# Mutations in a minibinder against a TadE-like domain-containing protein

The target is a TadE-like domain-containing protein from Acetobacteraceae.

Target sequence: MVRRLRSLLPRLGNRGAYALEFALLTPVFLTLVTMTMEIAWQLAIGAGLDHGTRVAARWASTGQSAPSGLSNSQYVARVIAQSSGMPIVATNLTVVTEAFSSISTLNGSGTAGLGNAGQIVRYRITYQSNALTPVGRSLVPNGLFRHTTSVVTRNEPYAIR

Starting binder: SIPEKFSKVSNALSEYIKVYDEAVDDVLNGGDDDDIDKKIKKLKKLAKKIIKFLILLIKEVLQ

A model of the two together, with the target as the first chain:
Amino acid sequence: MVRRLRSLLPRLGNRGAYALEFALLTPVFLTLVTMTMEIAWQLAIGAGLDHGTRVAARWASTGQSAPSGLSNSQYVARVIAQSSGMPIVATNLTVVTEAFSSISTLNGSGTAGLGNAGQIVRYRITYQSNALTPVGRSLVPNGLFRHTTSVVTRNEPYAIR
Amino acid sequence: SIPEKFSKVSNALSEYIKVYDEAVDDVLNGGDDDDIDKKIKKLKKLAKKIIKFLILLIKEVLQ
């Protein structure tokens, strides 16, 4: 086998072998570019999530309530999606809010909800983002990238729910 | 930092394109086989470097 391969190498020439190397290197390069694009997209989703969460936290800190027919968590998710500047789907958001009477209690668990006037509220947001590219779909379970963000804010002293 | 790692990936991708084009030109123009082989080895090394940084970025960003 080896001696017959050596006798065939002069007929292939070094240029034929290089053509095979480049044929293999091209799909590798395209995959790397596609992975880079996916990561850039997911970074933008994460930044949009963070921005939208800060907007929603400001809305909630004023003491406003969700419109009739929506829970406060559902409306917070809608505000996040609408204000993110990214194609974030509100139904893929998980919104957990906890209220605290003081900063010293943040190490533990708070009271569920958006809190009362002057209370401190911790927003824990999780988002399942669809992969943008086929390469990205293969990198994560079910083609979903998981993003998390957390924001802590104090409700206004006049917030009335 | 994520911006630094992303910049390194971008620079490595740009260098990959440059070296790839030079290697193809050398093959088409009858360039020296030792120079071509060095460029192909460099492309493989750059790909491994890019993969390594992309995996680190995925772990940092998406936990």

All structures and effects on binding come from prediction, so they are plausible estimates and not measurements.

## Step 1: I2T + V27L + L54I

I2T + V27L + L54I is disfavored by the calculation relative to the starting design, which remains the baseline, the best design so far. In the binder's first helix, I2 rests against target L43, and V27 against target Y18 and F22. L54, in the second helix, meets target L32, M35, T36 and I39. The mutations make one nonpolar contact more polar and reshape the others, but no reliable binding arrangement emerges to show which matters.

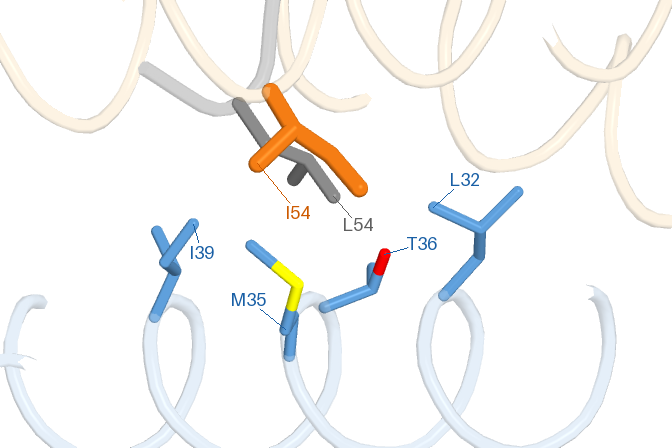
L54I beside target L32, M35, T36 and I39, with the old side chain in gray, the new one in orange and target residues in blue. Here and below, any dashes link polar atoms that lie close in one sampled model; only those that persist from model to model count as bonds in the text.

## Step 2: F6W + D33H + K44N

The calculation strongly disfavors F6W + D33H + K44N. Binder F6 lies against target T36, I39, A40 and L43. Binder D33 hydrogen-bonds to target N14 and Y18 and forms a salt bridge with R15, while binder K44 pairs with target E21. Removing both charges while enlarging the ring could explain the loss, although the variant's placement is too uncertain to confirm this.

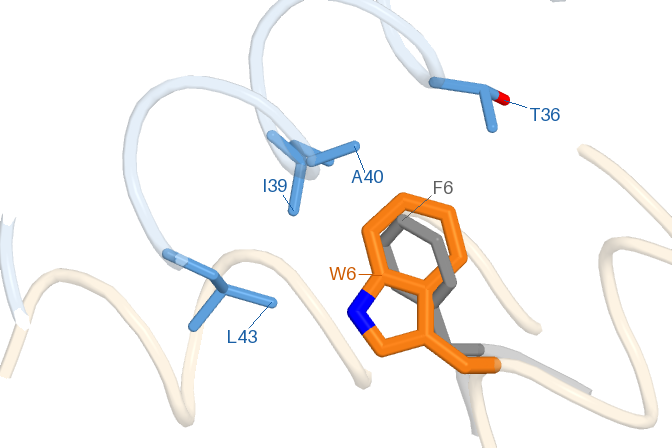
F6W with target T36, I39, A40 and L43.

## Step 3: A47G

A47G gives a predicted loss, and the binder no longer has a well-defined position on the target. A47, in the second helix, only grazes target V28 and L32, so lost contact explains little. Glycine makes the backbone more flexible and may weaken the helix that presents the neighboring interface residues.

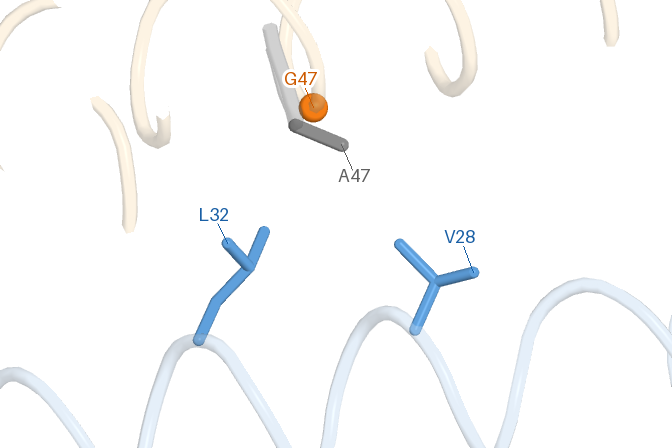
A47G near target V28 and L32.

## Step 4: G31N + D37E + L54V

G31N + D37E + L54V is computed to be highly unfavorable. Binder G31 sits in the loop between the helices, at the edge of contact with target R15, and binder D37 hydrogen-bonds to target Y18. Asparagine may restrict the loop, glutamate moves the carboxylate outward, and valine offers less surface to target L32, M35, T36 and I39. Without a dependable model, these effects cannot be separated.

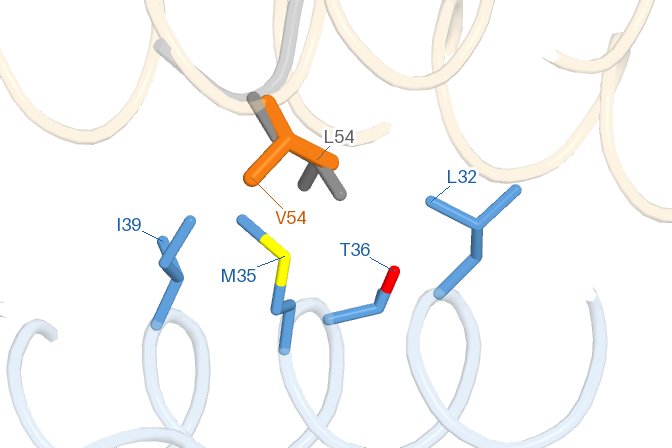
L54V, with the variant overlaid on the earlier design's pose, beside target L32, M35, T36 and I39.

## Step 5: F6A + Y20W + I40L

A large predicted loss follows F6A + Y20W + I40L, with no convincing complex. Alanine removes the ring that covers the target around T36 and A40. Binder Y20 leans on target F22 and hydrogen-bonds to T26, using a hydroxyl that tryptophan lacks. Leucine changes the branching of binder I40, which fits against target Y18, E21 and F22. Any of these could contribute.

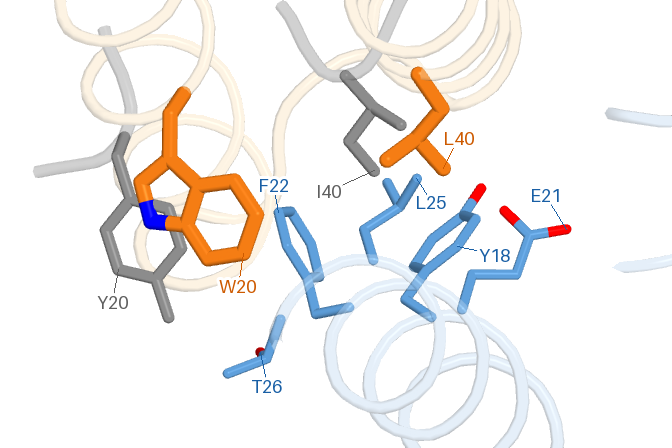
I40L and Y20W with target Y18, E21, F22, L25 and T26.

## Step 6: I17V + D37E + I50W

I17V + D37E + I50W is strongly disfavored by the calculation. Valine shortens binder I17, which touches target F29, and glutamate lengthens the side chain that bonds to target Y18. Tryptophan puts a bulky ring where binder I50 meets target L32. Crowding is plausible but unconfirmed, because the binder cannot be placed reliably. D37E recurs from step 4, again alongside other mutations.

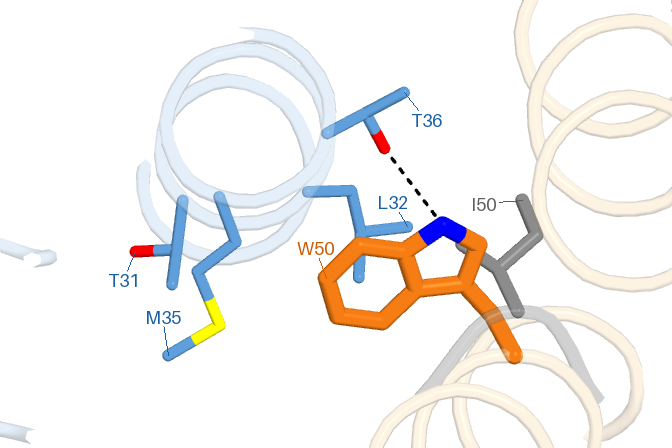
I50W with target T31, L32, M35 and T36.

## Step 7: F6E + I36F + L62M

For F6E + I36F + L62M, the predicted loss is large and the binding mode unresolved. Glutamate brings a charge to the mostly nonpolar target surface under F6, where burial would be costly. Phenylalanine enlarges binder I36 next to target Y18. Methionine replaces L62, which contacts target Q42 and F145 from the binder's tail. The charge is a reasonable suspect, though it is not tested alone.

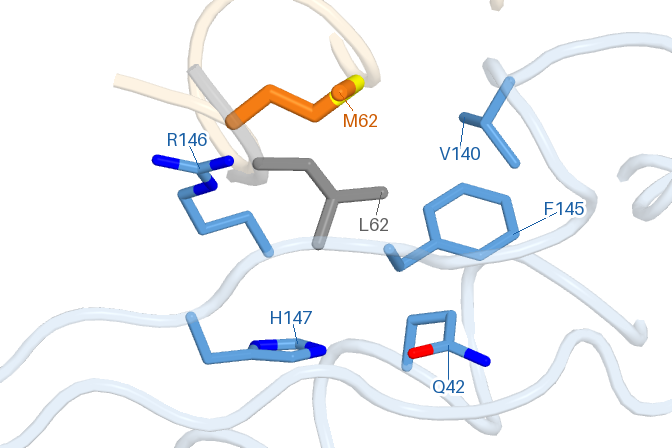
L62M with target Q42, V140, F145, R146 and H147.

## Step 8: L54W

L54W alone is computed to be very unfavorable. The original leucine nestles among target L32, M35, T36 and I39, spanning about two helical turns. With tryptophan, no trustworthy complex is obtained. The rigid indole probably fits this site poorly and may hold the helices apart, so hydrophobicity alone seems insufficient here.

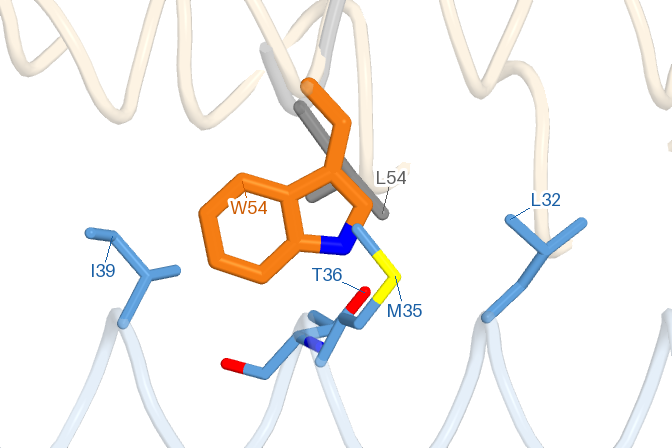
L54W among target L32, M35, T36 and I39.

## Step 9: F6L

F6L is computed to be about neutral, and the baseline is kept. Leucine retains the contact with target L43 but gives up those that phenylalanine makes with T36, I39 and A40. The contacts do not explain why this costs so little. The result suggests that binder position 6 accepts a sizable nonpolar side chain without needing an aromatic ring.

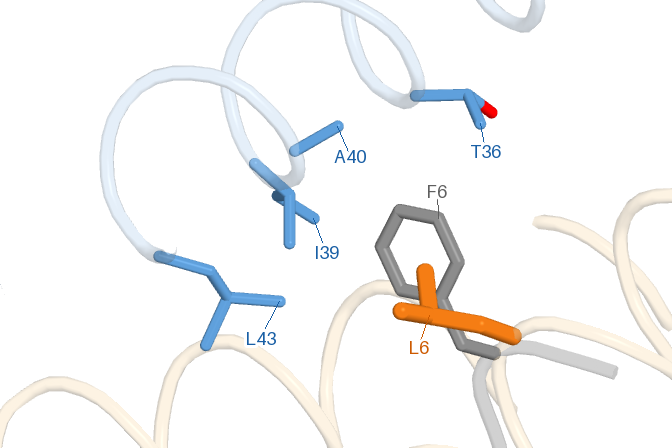
F6L with target T36, I39, A40 and L43.

## Step 10: A23Q + L54F + L62F

The calculation weighs heavily against A23Q + L54F + L62F and finds no secure placement. Glutamine adds length and polarity where binder A23 sits against target F22. Rings replace the leucines at binder position 54, by target M35 and I39, and position 62, by target Q42 and F145. A poor aromatic fit at 54 would agree with step 8, but the other mutations may share responsibility.

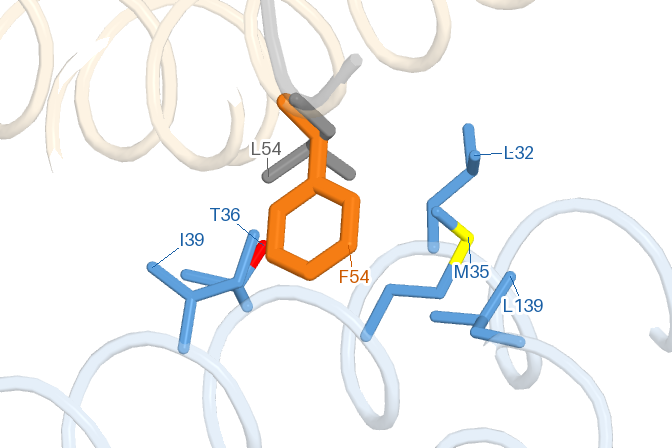
L54F, with the variant overlaid on the earlier design's pose, beside target L32, M35, T36, I39 and L139.

## Step 11: L54I

On its own, L54I is a predicted loss. The binder shifts, and residue 54 now touches target V33 instead of L32, M35, T36 and I39. Binder I2 moves from target L43 to A44, while F6 trades target I39 and L43 for M37 and W41. Isoleucine is the same size as leucine but branches closer to the backbone, so shape likely underlies the change. This mutation could also account for some of the loss in step 1.

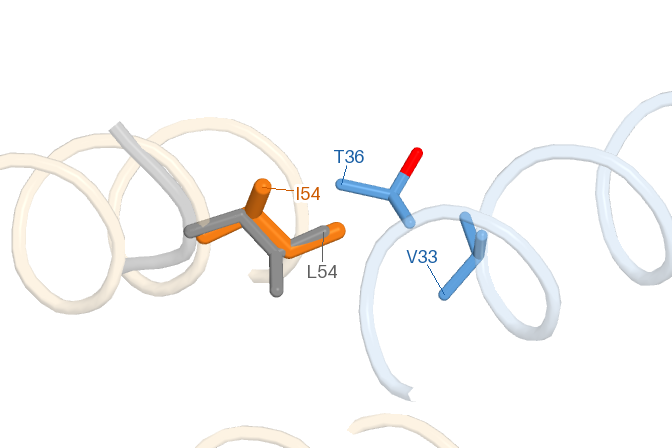
L54I, with the old binder overlaid on the new pose, beside target V33 and T36.

## Step 12: L13S + V24E + L62W

L13S + V24E + L62W is disfavored, leaving the complex poorly defined. In the binder's first helix, L13 covers target F29 and T36, and V24 adjoins target F22. Small, polar serine and charged glutamate are unlikely to replace those contacts with aromatic rings. Tryptophan also adds bulk to the tail near target Q42 and F145, and the individual effects remain unknown.

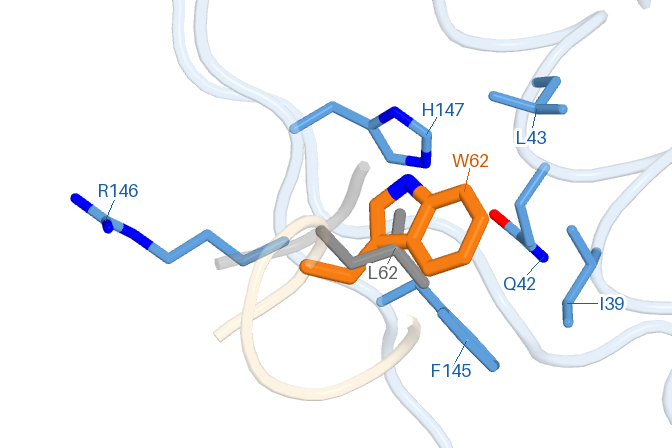
L62W with target I39, Q42, L43, F145, R146 and H147.

## Step 13: I50V

I50V is computed to be unfavorable. Binder I50 contacts target L32, and valine keeps its branching while removing one carbon. Reduced reach toward L32 is a possible cause, but the variant's position is too uncertain to show whether that contact survives.

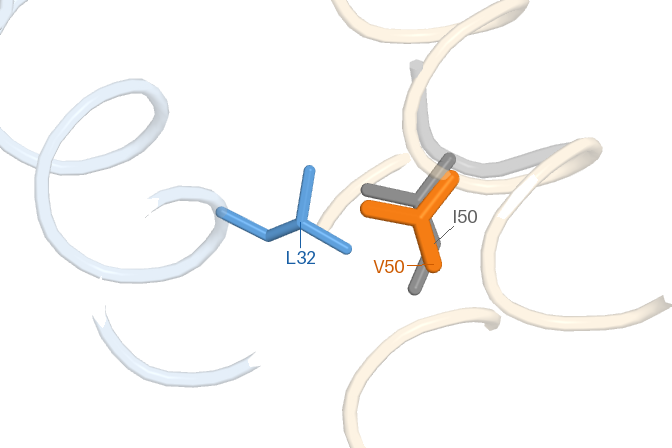
I50V, with the variant overlaid on the earlier design's pose, beside target L32.

## Step 14: I51L

I51L is favored by the calculation and becomes the baseline. Isoleucine at this second-helix position touches target L32, whereas leucine reaches both L32 and M35. Binder L62 also picks up a contact with target V140. Branching farther from the backbone probably lets the side chain cover more of the nonpolar surface, and leucine's greater preference for helices may help.

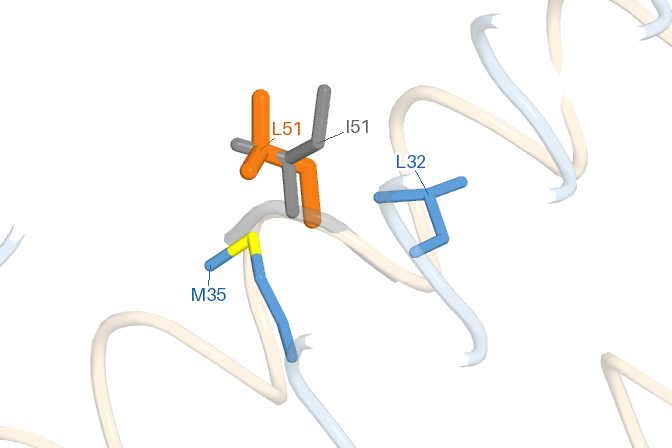
I51L with target L32 and M35.

## Step 15: P3F + F53Y + L62N

P3F + F53Y + L62N yields a large predicted gain, and all three mutations join I51L in the baseline. Binder positions 3 and 53 have no consistent target contact before or after. N62 keeps leucine's contacts with target V140 and F145 and adds a hydrogen bond to the backbone of R146. The adjacent binder Q63 forms a backbone-to-backbone hydrogen bond with that same strand residue.

Elsewhere, binder V27 gains contact with target R15 and binder V61 with target Q42, while F6 loses target L43. An amide suits an exposed strand backbone, so anchoring of the tail is an attractive explanation. However, L62N is not isolated, and P3F or F53Y could act through the binder's own fold.

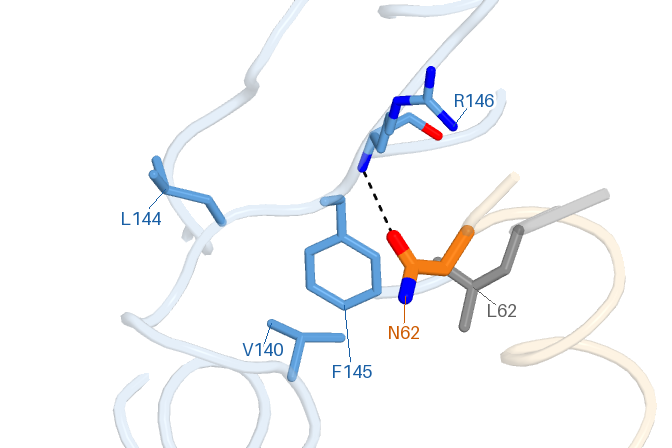
L62N with target V140, L144, F145 and R146.

## Step 16: L57K

L57K produces a predicted loss against the new baseline and is dropped. Leucine and lysine both contact target I39 from the binder's second helix, so the contacts alone do not explain the difference. Lysine's unbranched chain may cover I39 less well, and its charge is presumably a poor match for this nonpolar surface.

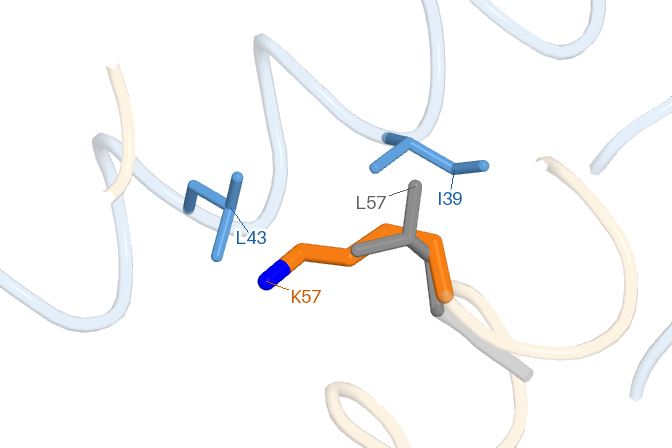
L57K with target I39 and L43.

## Step 17: L51V

The calculation disfavors L51V, so leucine stays. Valine still touches target L32 but no longer reaches M35, and binder V27 loses its contact with target R15. Both isoleucine and valine branch near the backbone, miss M35 and fare worse than leucine. This supports the inference that reaching M35 is useful at binder position 51.

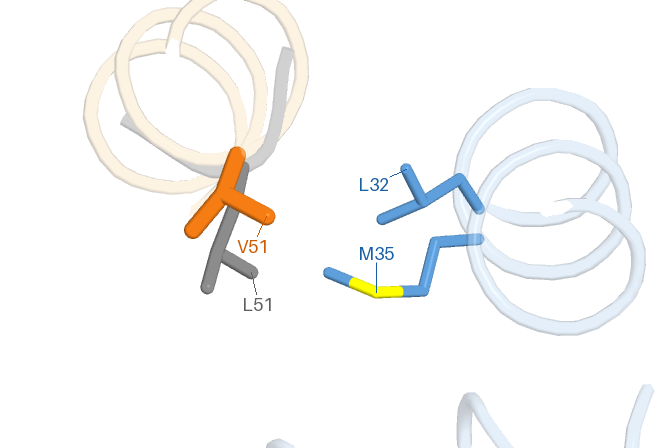
L51V with target L32 and M35.

## Step 18: V9A + V27L + I36V

V9A + V27L + I36V is computed to be markedly unfavorable. Binder V9 contacts target T36, whereas alanine merely brushes M37. Binder V27 contacts target R15 and Y18 and hydrogen-bonds to R15 through its backbone, while leucine touches R15 and A19 without that bond. Shortening binder I36 leaves little contact with target Y18, and binder D33 loses its hydrogen bond to target N14. Together, the mutations appear to loosen the interface, especially around Y18.

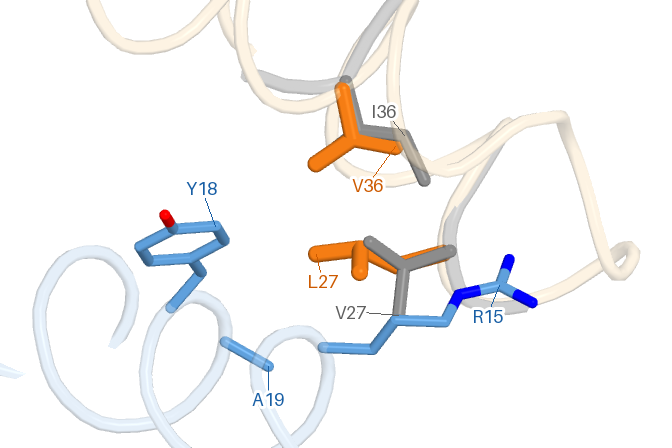
V27L and I36V, with the old binder overlaid on the new pose, beside target R15, Y18 and A19.

## Step 19: L54T

L54T brings a large predicted loss and is not retained. Threonine keeps target M35 and I39 but loses L32 and T36, and binder V27 again loses target R15. Threonine is short, polar and branched near the backbone, which probably leaves the site underfilled. Given the results for isoleucine and tryptophan, this position seems to depend on leucine's particular size and shape.

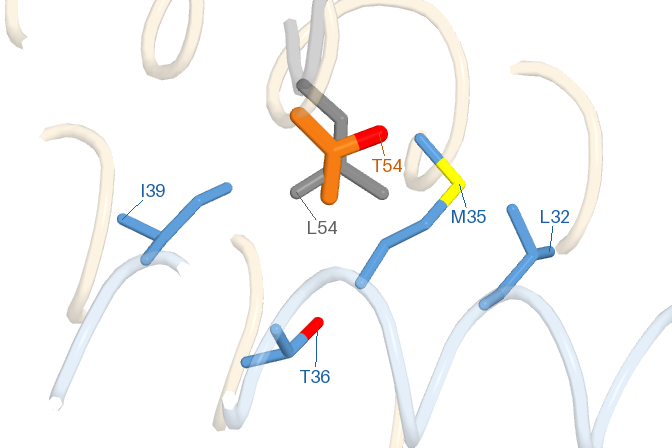
L54T with target L32, M35, T36 and I39.

## Final design

The best design is the baseline from step 15, carrying P3F + I51L + F53Y + L62N. The calculation favors it strongly over the start and models its interface with confidence.

Final sequence: SIFEKFSKVSNALSEYIKVYDEAVDDVLNGGDDDDIDKKIKKLKKLAKKILKYLILLIKEVNQ

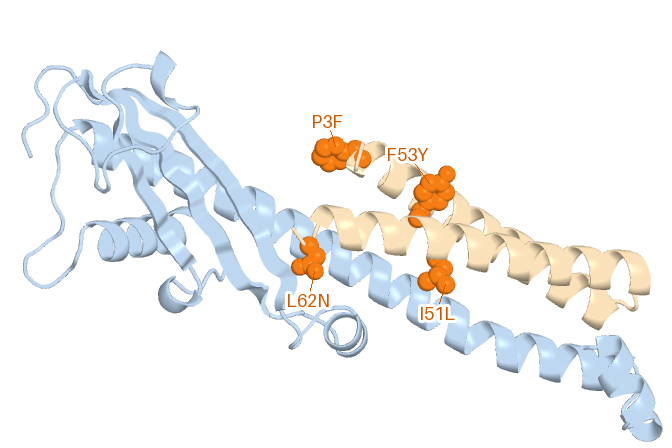
The whole final complex, with the target in pale blue, the binder in pale orange and side chains that differ from the start as orange spheres.

## What the target wants from a binder

The predictions favor closely fitted aliphatic side chains along the target's helical surface from L32 to I39. Leucine at binder position 54 has the clearest support, since every single substitution tried there is unfavorable. Position 51 also prefers leucine, which reaches target M35. Isoleucine is favored over valine at 50, leucine over lysine at 57, and alanine over glycine at 47. Position 6 accepts phenylalanine or leucine.

Toward the target's N-terminus, the favored model sets binder L13, Y16 and I17 against target F29, and Y20, A23 and V24 against F22. Binder V27, I36 and I40 surround target Y18, with hydrogen bonds from D33 and D37, while binder K44 pairs with target E21. Where these positions are mutated, it is only in combination, so their individual requirements are less certain.

At the binder's tail, the predictions favor N62 and Q63 hydrogen-bonding to the target strand at R146, with Q63 also reaching T148. That benefit is seen only together with F3 and Y53. The calculations argue against bulky, polar or beta-branched replacements for L54, charges on the nonpolar face, and shortened side chains that no longer reach the target.